# Antibody side chains at a basic site on a YlxR domain

The site on this YlxR domain-containing protein is rich in arginine and lysine, mixed with acidic residues, amides and exposed backbone. A binder must compete with water for these groups, so each polar contact has to repay the cost of drying both partners. The binder here is an antibody Fv, examined as a ranked series of variants. All structures and binding effects described below come from computation, and none has been measured.

Target sequence: MAQKRKIPQRKCIVTNEMRPKKELIRIVRTKEGDVFVDETGKKNGRGAYLSKDREVIDKAEKTGALNRQFNAEIEPAIYEELRQIADGTKHAK

Starting heavy and light chains: VH: QITLKESGPTLVKPTQTLTLTCTFSGFSLDTGLMTVSWIRQPPGKALEWLALIGQKDFKDNNPSLKSRLTVTKDTSKNQVVLTMTNMDPVDTATYYCARSDSHNTFDYWGQGTLVTVSS VL: DIQMTQSPSSLSTSVGDRVTITCRASQGIEKFVAWYQQKPGKAPKLLIYEASTLQSGVASRFSGSGSGTDFTFTISSLQPEDVATYFCQQDSLKPYTFGQGTKLEIK

Backbone model:
Amino acid sequence: MAQKRKIPQRKCIVTNEMRPKKELIRIVRTKEGDVFVDETGKKNGRGAYLSKDREVIDKAEKTGALNRQFNAEIEPAIYEELRQIADGTKHAK
Amino acid sequence: QITLKESGPTLVKPTQTLTLTCTFSGFSLDTGLMTVSWIRQPPGKALEWLALIGQKDFKDNNPSLKSRLTVTKDTSKNQVVLTMTNMDPVDTATYYCARSDSHNTFDYWGQGTLVTVSS
Amino acid sequence: DIQMTQSPSSLSTSVGDRVTITCRASQGIEKFVAWYQQKPGKAPKLLIYEASTLQSGVASRFSGSGSGTDFTFTISSLQPEDVATYFCQQDSLKPYTFGQGTKLEIK
Repeated sequence: MAQKRKIPQRKCIVTNEMRPKKELIRIVRTKEGDVFVDETGKKNGRGAYLSKDREVIDKAEKTGALNRQFNAEIEPAIYEELRQIADGTKHAK
Repeated sequence: QITLKESGPTLVKPTQTLTLTCTFSGFSLDTGLMTVSWIRQPPGKALEWLALIGQKDFKDNNPSLKSRLTVTKDTSKNQVVLTMTNMDPVDTATYYCARSDSHNTFDYWGQGTLVTVSS
Repeated sequence: DIQMTQSPSSLSTSVGDRVTITCRASQGIEKFVAWYQQKPGKAPKLLIYEASTLQSGVASRFSGSGSGTDFTFTISSLQPEDVATYFCQQDSLKPYTFGQGTKLEIK
């Protein structure tokens, strides 16, 4: 009897909808309070997830959804990076 | 060396507004990731997180009570103030202020103050 | 809101015994569980954070484990001073929520 595999899902903190992790962008806050985008899923820290959708990212910035999730200020450069990923203009390295 | 202490009235009447002050020492809300939360515990029941406040204008409230709660701070006095409107007997509880660090857990607590709401 | 369900609600055992308390989250919370000790008339004391990390100054007989939804708190050898109520707490999503507590007594 083969064990069924479940596709990992996470909640987008703006839409409150569960989505497959591959449709989301992970943002992480480290123990030191640094916030960065985690495209690999391997970075240590507390994670939050946003849909790869420019409108969602704009709303997150306007409402402070990441600020509330992380208890921290989020630098504008983080939102610019997120927008680039949502628009498909950021190169994988 | 890190201390927090709650102060305010211990008896309020239904419909009145409760104001509690947390006075702390040994850390600052102006630096780092420190936050101060208000947490209450009805007699014999589970703890309930109410609100937090941190550096700058960062604050957040438990959504179940958000219309009744206001949290403010005066960093020059190392004080955080909770205001809770329209008190009811079910709000009778011990009210704590507690510090949290970057792990979002409460590593230092005040001794708590029992607030009784009755006619 | 994430519900935290503790088991058992009370426990009576002997000095030197191993104590196990469990906590279940209503949805996945990764490692983001803390455990607290509360003695009568006192504020809670943080023992463990991030499921298994011992807070500084806390005795090594206390430990925690688990991830996802199922978490365990253990006292390896119960001491008289460990009589208290123990709570789990999730800090994964606001509002932060606490278990209903486990009252631990020595028979």

Residues are numbered sequentially along each chain, without an antibody numbering scheme. Each variant makes one swap in the best design so far and is compared with it.

## Light-chain CDR3 and the target's helix

The first variant changes S to I at light position 92, where the serine forms a backbone hydrogen bond with target Q69. It is expected to be a weaker binder than the starting design, and the serine stays. The variant cannot be placed reliably on the target, so its contacts are unknown. A bulky, branched side chain may fit this part of the loop poorly.

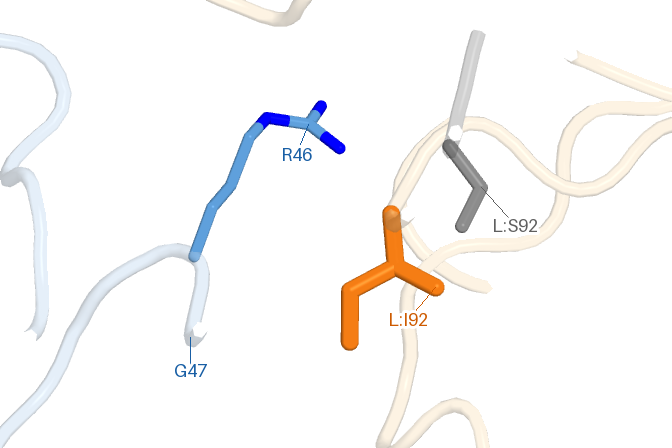
The swap of S to I at light position 92, with the old side chain in gray, the new one in orange, and target R46 and G47 in blue. Each close-up shows one of several predicted models, with close polar atoms joined by dashes; a bond that most other predictions lack is treated as absent in the text.

Light K94 hydrogen bonds to target N71 and to the backbone of target R68. With a swap of K to N at this position, the Fv is expected to be a weaker binder, and the starting design remains the reference. No dependable model of this complex emerges. Asparagine can also donate hydrogen bonds, but it is uncharged and probably too short to reach the same partners.

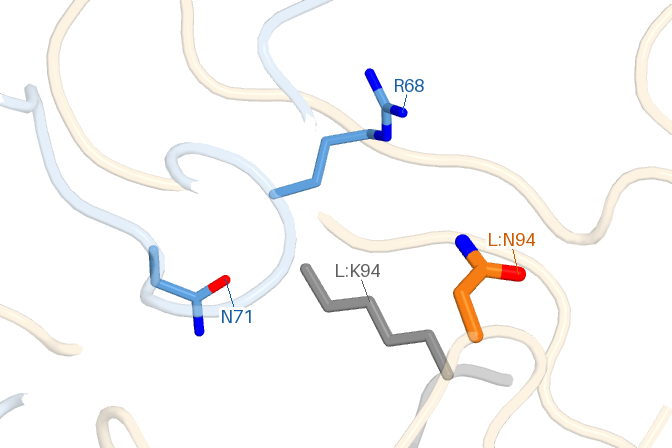
K to N at light position 94, shown with target R68 and N71.

## Around the target's R46

In heavy CDR3, a swap of N to E at position 104 replaces an amide that rests against target R46. This variant is expected to be a stronger binder and becomes the best design so far. The glutamate keeps that contact and forms salt bridges with target R29 and R46. Elsewhere, heavy L33 gains contact with target R29, and light L93 with target K11. A negative charge shared between the arginines is the likely source of the gain.

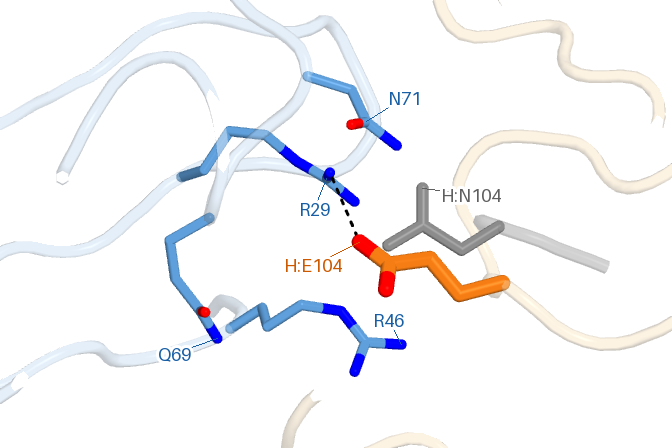
N to E at heavy position 104, with target R29, R46, Q69 and N71.

The ring of light F32 also lies against target R46, and F to Y at position 32 adds a hydroxyl to it. The result is expected to be a comparable binder, so phenylalanine is retained. Tyrosine preserves the ring contact and hydrogen bonds to the backbone of target G45 and R46. These bonds may do little more than replace those made with water.

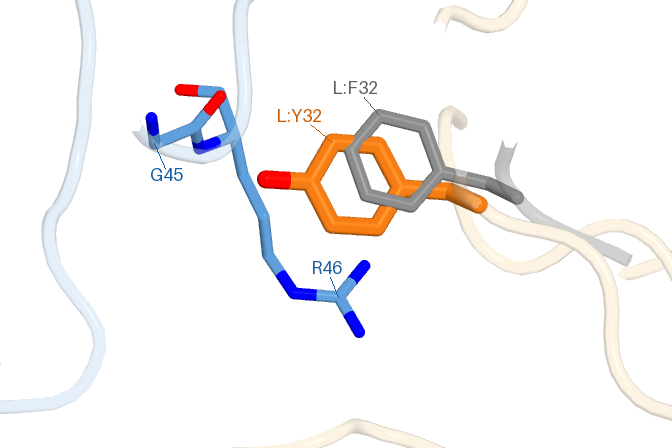
F to Y at light position 32, beside target G45 and R46.

Light D91 holds target R46 through a salt bridge and a backbone hydrogen bond. The variant with D to K at position 91 is expected to be a much weaker binder and is set aside. Its bound arrangement is uncertain, but the swap would put a long, positive side chain beside the arginine, making repulsion a plausible cause.

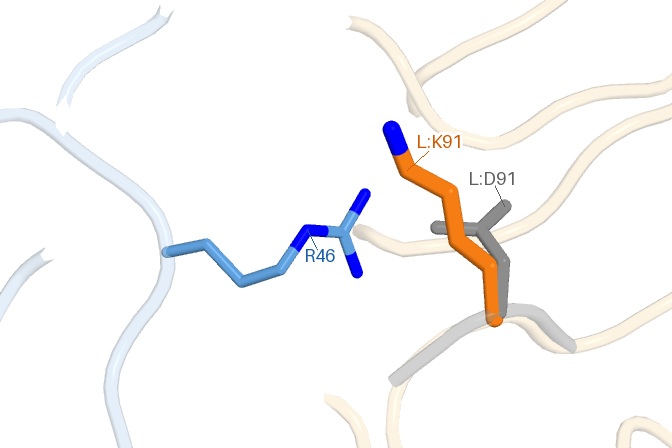
D to K at light position 91, overlaid on the earlier design's pose with target R46.

A swap of D to M at light position 91 replaces the same partner of target R46 with a neutral side chain. This Fv is expected to be about as strong a binder as the best design so far, which keeps its aspartate. The backbone hydrogen bond survives without the salt bridge, while heavy H103 loses its contact with target K31 and its backbone bond to target R46. Together, the variants at position 91 suggest that avoiding a positive charge matters more here than supplying a negative one.

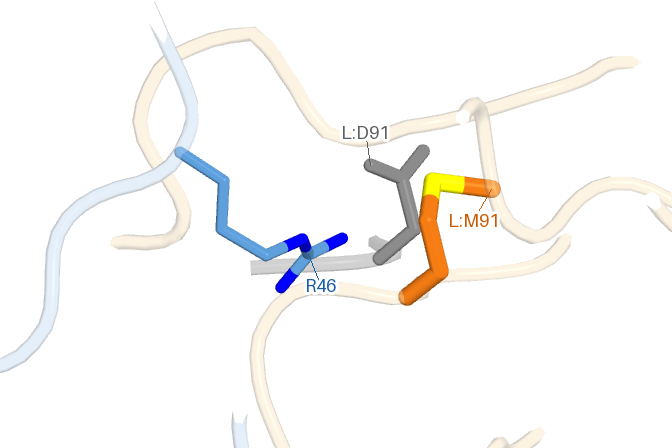
D to M at light position 91, shown with target R46.

The next variant changes F to V at light position 32, trading the ring that meets target R46 for a small, branched group. It is expected to be a far weaker binder and is not carried forward. No trustworthy placement is available to show its contacts. Because tyrosine is tolerated and valine is not, the position probably needs a broad aromatic surface that reaches the arginine.

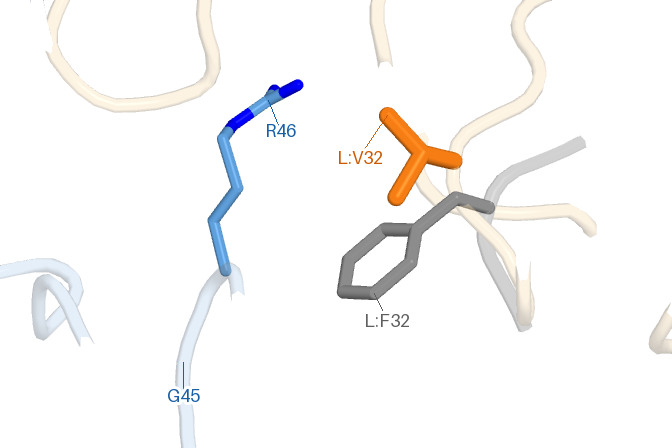
F to V at light position 32, with target G45 and R46.

## Heavy-chain CDR1 and CDR2

In the best design so far, heavy K56 forms a salt bridge with target E73. Swapping K to D at position 56 gives what is expected to be a much weaker binder, and lysine stays. The complex cannot be modelled with confidence. The likely difficulty is that an attractive pair becomes a pair of acids, which would repel even on a largely basic target.

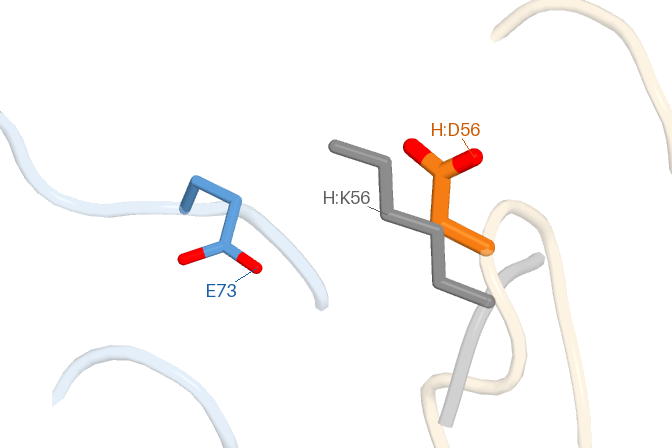
K to D at heavy position 56, shown with target E73.

Heavy T35 only grazes target N71. With T to L at position 35, the variant is expected to be a binder of similar strength, and the swap is not adopted. Leucine sits more fully against target N71, and heavy E104 gains a hydrogen bond to that residue, but heavy L33 loses contact with target R29. These changes may offset each other.

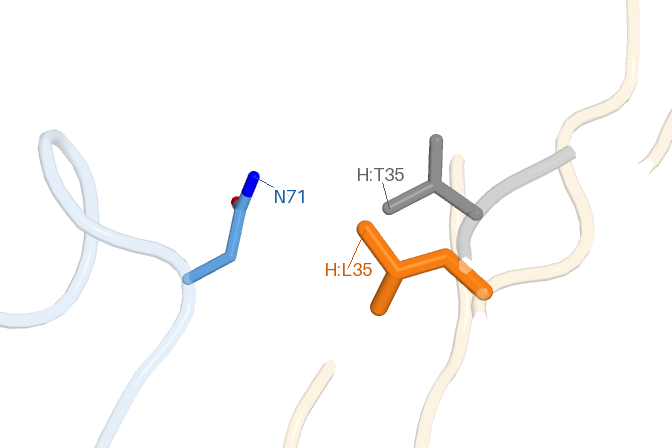
T to L at heavy position 35, beside target N71.

A swap of L to V at heavy position 33 shortens a side chain that lies against target R29 and G33. Predicted binding is essentially unchanged, and leucine remains. Valine makes only glancing contact with target K31 and G33, and light L93 no longer meets target K11. The closer fit of leucine appears to contribute little.

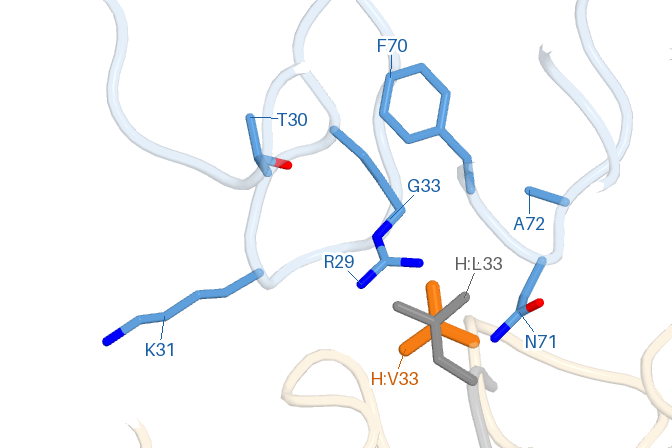
L to V at heavy position 33, with target R29, T30, K31, G33, F70, N71 and A72.

Neighboring heavy G32 has no consistent contact with the target. Changing G to K at position 32 yields an Fv that is expected to be a much stronger binder, and it becomes the best design so far, carrying heavy E104 with it. The lysine hydrogen bonds to the backbone of target E32 and rests against target G33. It probably helps by extending the interface to a patch that glycine cannot reach.

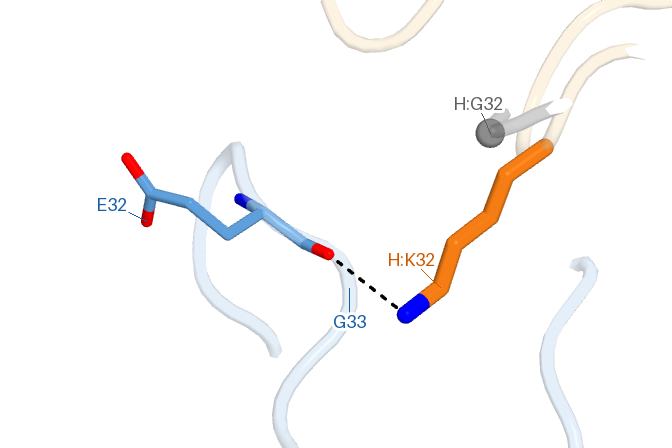
G to K at heavy position 32, shown with target E32 and G33.

Heavy F58 now lies across target N71, A72 and E73. The variant with F to Y at position 58 is expected to be a weaker binder and is dropped. Tyrosine keeps these contacts and adds a hydrogen bond to the backbone of target E73, so the contacts alone do not explain the loss. The cost of removing water from the hydroxyl is one possibility.

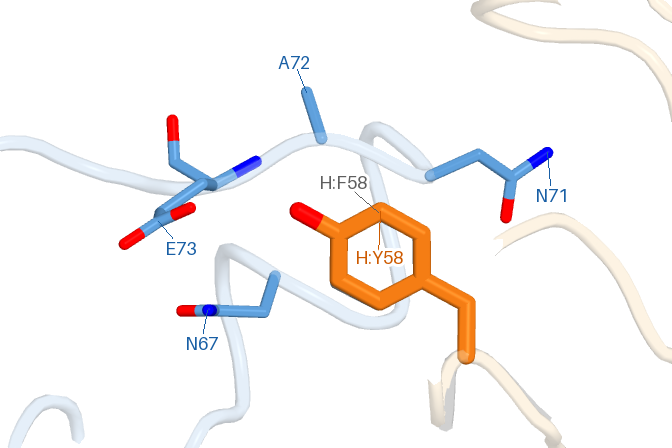
F to Y at heavy position 58, with target N67, N71, A72 and E73.

## Charged and nonpolar contacts of the heavy chain

A swap of E to D at heavy position 104 shortens the acid that bridges target R29 and R46. The variant is expected to be neither a stronger nor a weaker binder, so glutamate is kept. Aspartate forms the same salt bridges and still lies against target R46. Since it is close in size to the original asparagine, charge seems to matter more than length at this position.

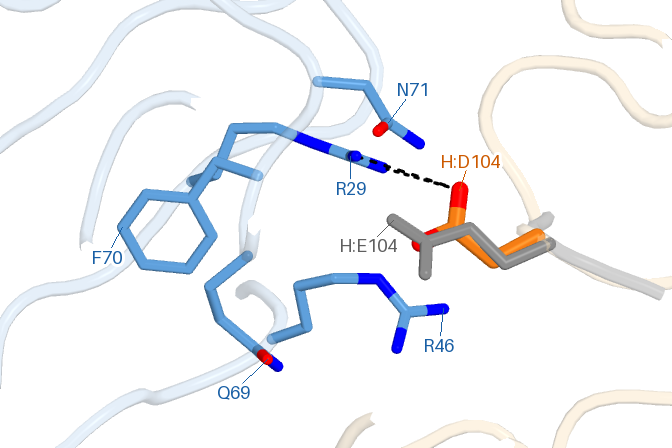
E to D at heavy position 104, with target R29, R46, Q69, F70 and N71.

Changing F to I at heavy position 58 removes the ring that covers target N71, A72 and E73. This Fv is expected to be a stronger binder, and the swap joins heavy K32 and E104 in the best design so far. Isoleucine touches target N71 and A72 but no longer E73. Taken with the tyrosine result, this suggests that a compact aliphatic group suits the spot better than a ring, although the contacts do not establish why.

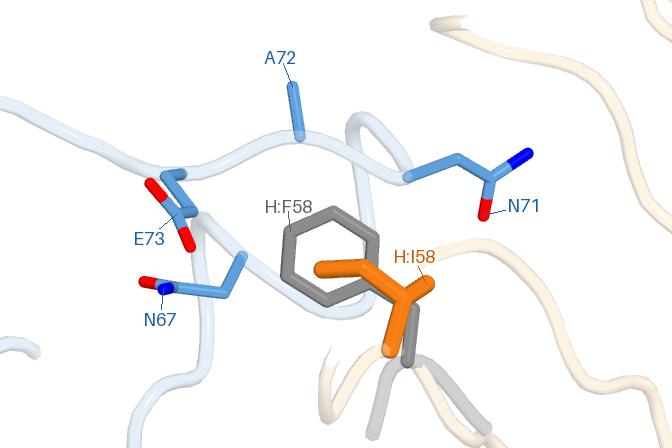
F to I at heavy position 58, with target N67, N71, A72 and E73.

## Light-chain CDR3 and CDR1

In this background, light K94 hydrogen bonds to target N71 and the backbone of target R68, and meets target Q69 through both close contact and a backbone hydrogen bond. With K to L at position 94, the design is expected to be a weaker binder, and lysine is retained. Leucine keeps only the backbone bond to target Q69. Light Y96 loses its hydrogen bond to target N71, while heavy L33 gains a backbone bond to that residue. The asparagine and leucine variants together suggest that the position needs both reach and a hydrogen-bonding, perhaps charged, tip.

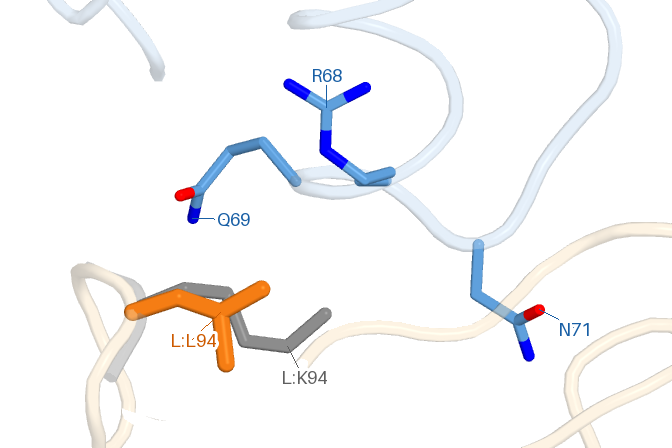
K to L at light position 94, shown with target R68, Q69 and N71.

The swap of F to Y at light position 32 recurs with the altered heavy chain, where phenylalanine still lies against target R46. Again the variant is expected to be a comparable binder, and it is not carried forward. Tyrosine keeps the arginine contact and hydrogen bonds to the backbone of target G45. In both backgrounds, the ring appears to be the useful part of the side chain.

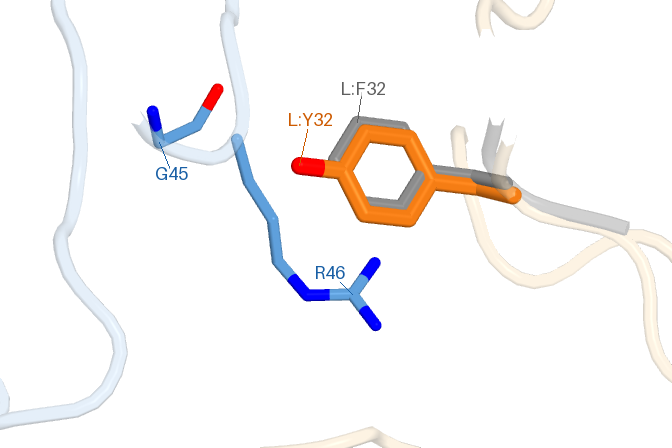
F to Y at light position 32 in the later background, with target G45 and R46.

## The whole interface

The best design overall carries three heavy-chain swaps: G to K at position 32, F to I at position 58 and N to E at position 104. Its light chain is unchanged. It is expected to be a much stronger binder than the starting design, and its interface is modelled with confidence.

Final heavy and light chains: VH: QITLKESGPTLVKPTQTLTLTCTFSGFSLDTKLMTVSWIRQPPGKALEWLALIGQKDIKDNNPSLKSRLTVTKDTSKNQVVLTMTNMDPVDTATYYCARSDSHETFDYWGQGTLVTVSS VL: DIQMTQSPSSLSTSVGDRVTITCRASQGIEKFVAWYQQKPGKAPKLLIYEASTLQSGVASRFSGSGSGTDFTFTISSLQPEDVATYFCQQDSLKPYTFGQGTKLEIK

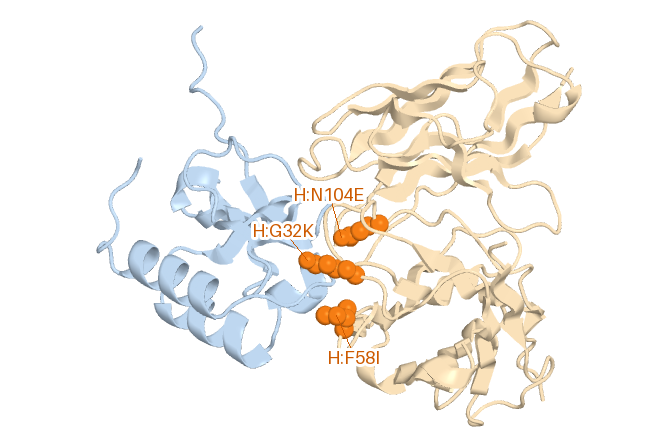
The final complex, with the target in pale blue, the binder in pale orange and the side chains that differ from the start as orange spheres.

## What this target wants from a binder

The predictions favor an acid of either length at heavy position 104, paired with target R29 and R46, and an aromatic ring at light position 32 against target R46. They also favor lysine where it can reach the target's backbone, at heavy position 32 for target E32 and at light position 94 for target R68. At heavy position 58, beside target N71 and A72, isoleucine ranks above phenylalanine, and phenylalanine above tyrosine. The final model also pairs heavy D60 with target R68, light E30 with target R26 and light E50 with target K31, although no variant tests these salt bridges.

The largest predicted losses come from placing lysine at light position 91, replacing heavy K56 with aspartate, and exchanging the ring at light position 32 for valine. Isoleucine at light position 92 and asparagine or leucine at light position 94 are also disfavored, whereas heavy positions 33 and 35 tolerate the swaps tried. An added hydrogen bond is not sufficient in itself, since no tyrosine swap improves predicted binding. Overall, the predictions favor matching each side chain's charge and shape to its immediate partners over making the binder uniformly acidic.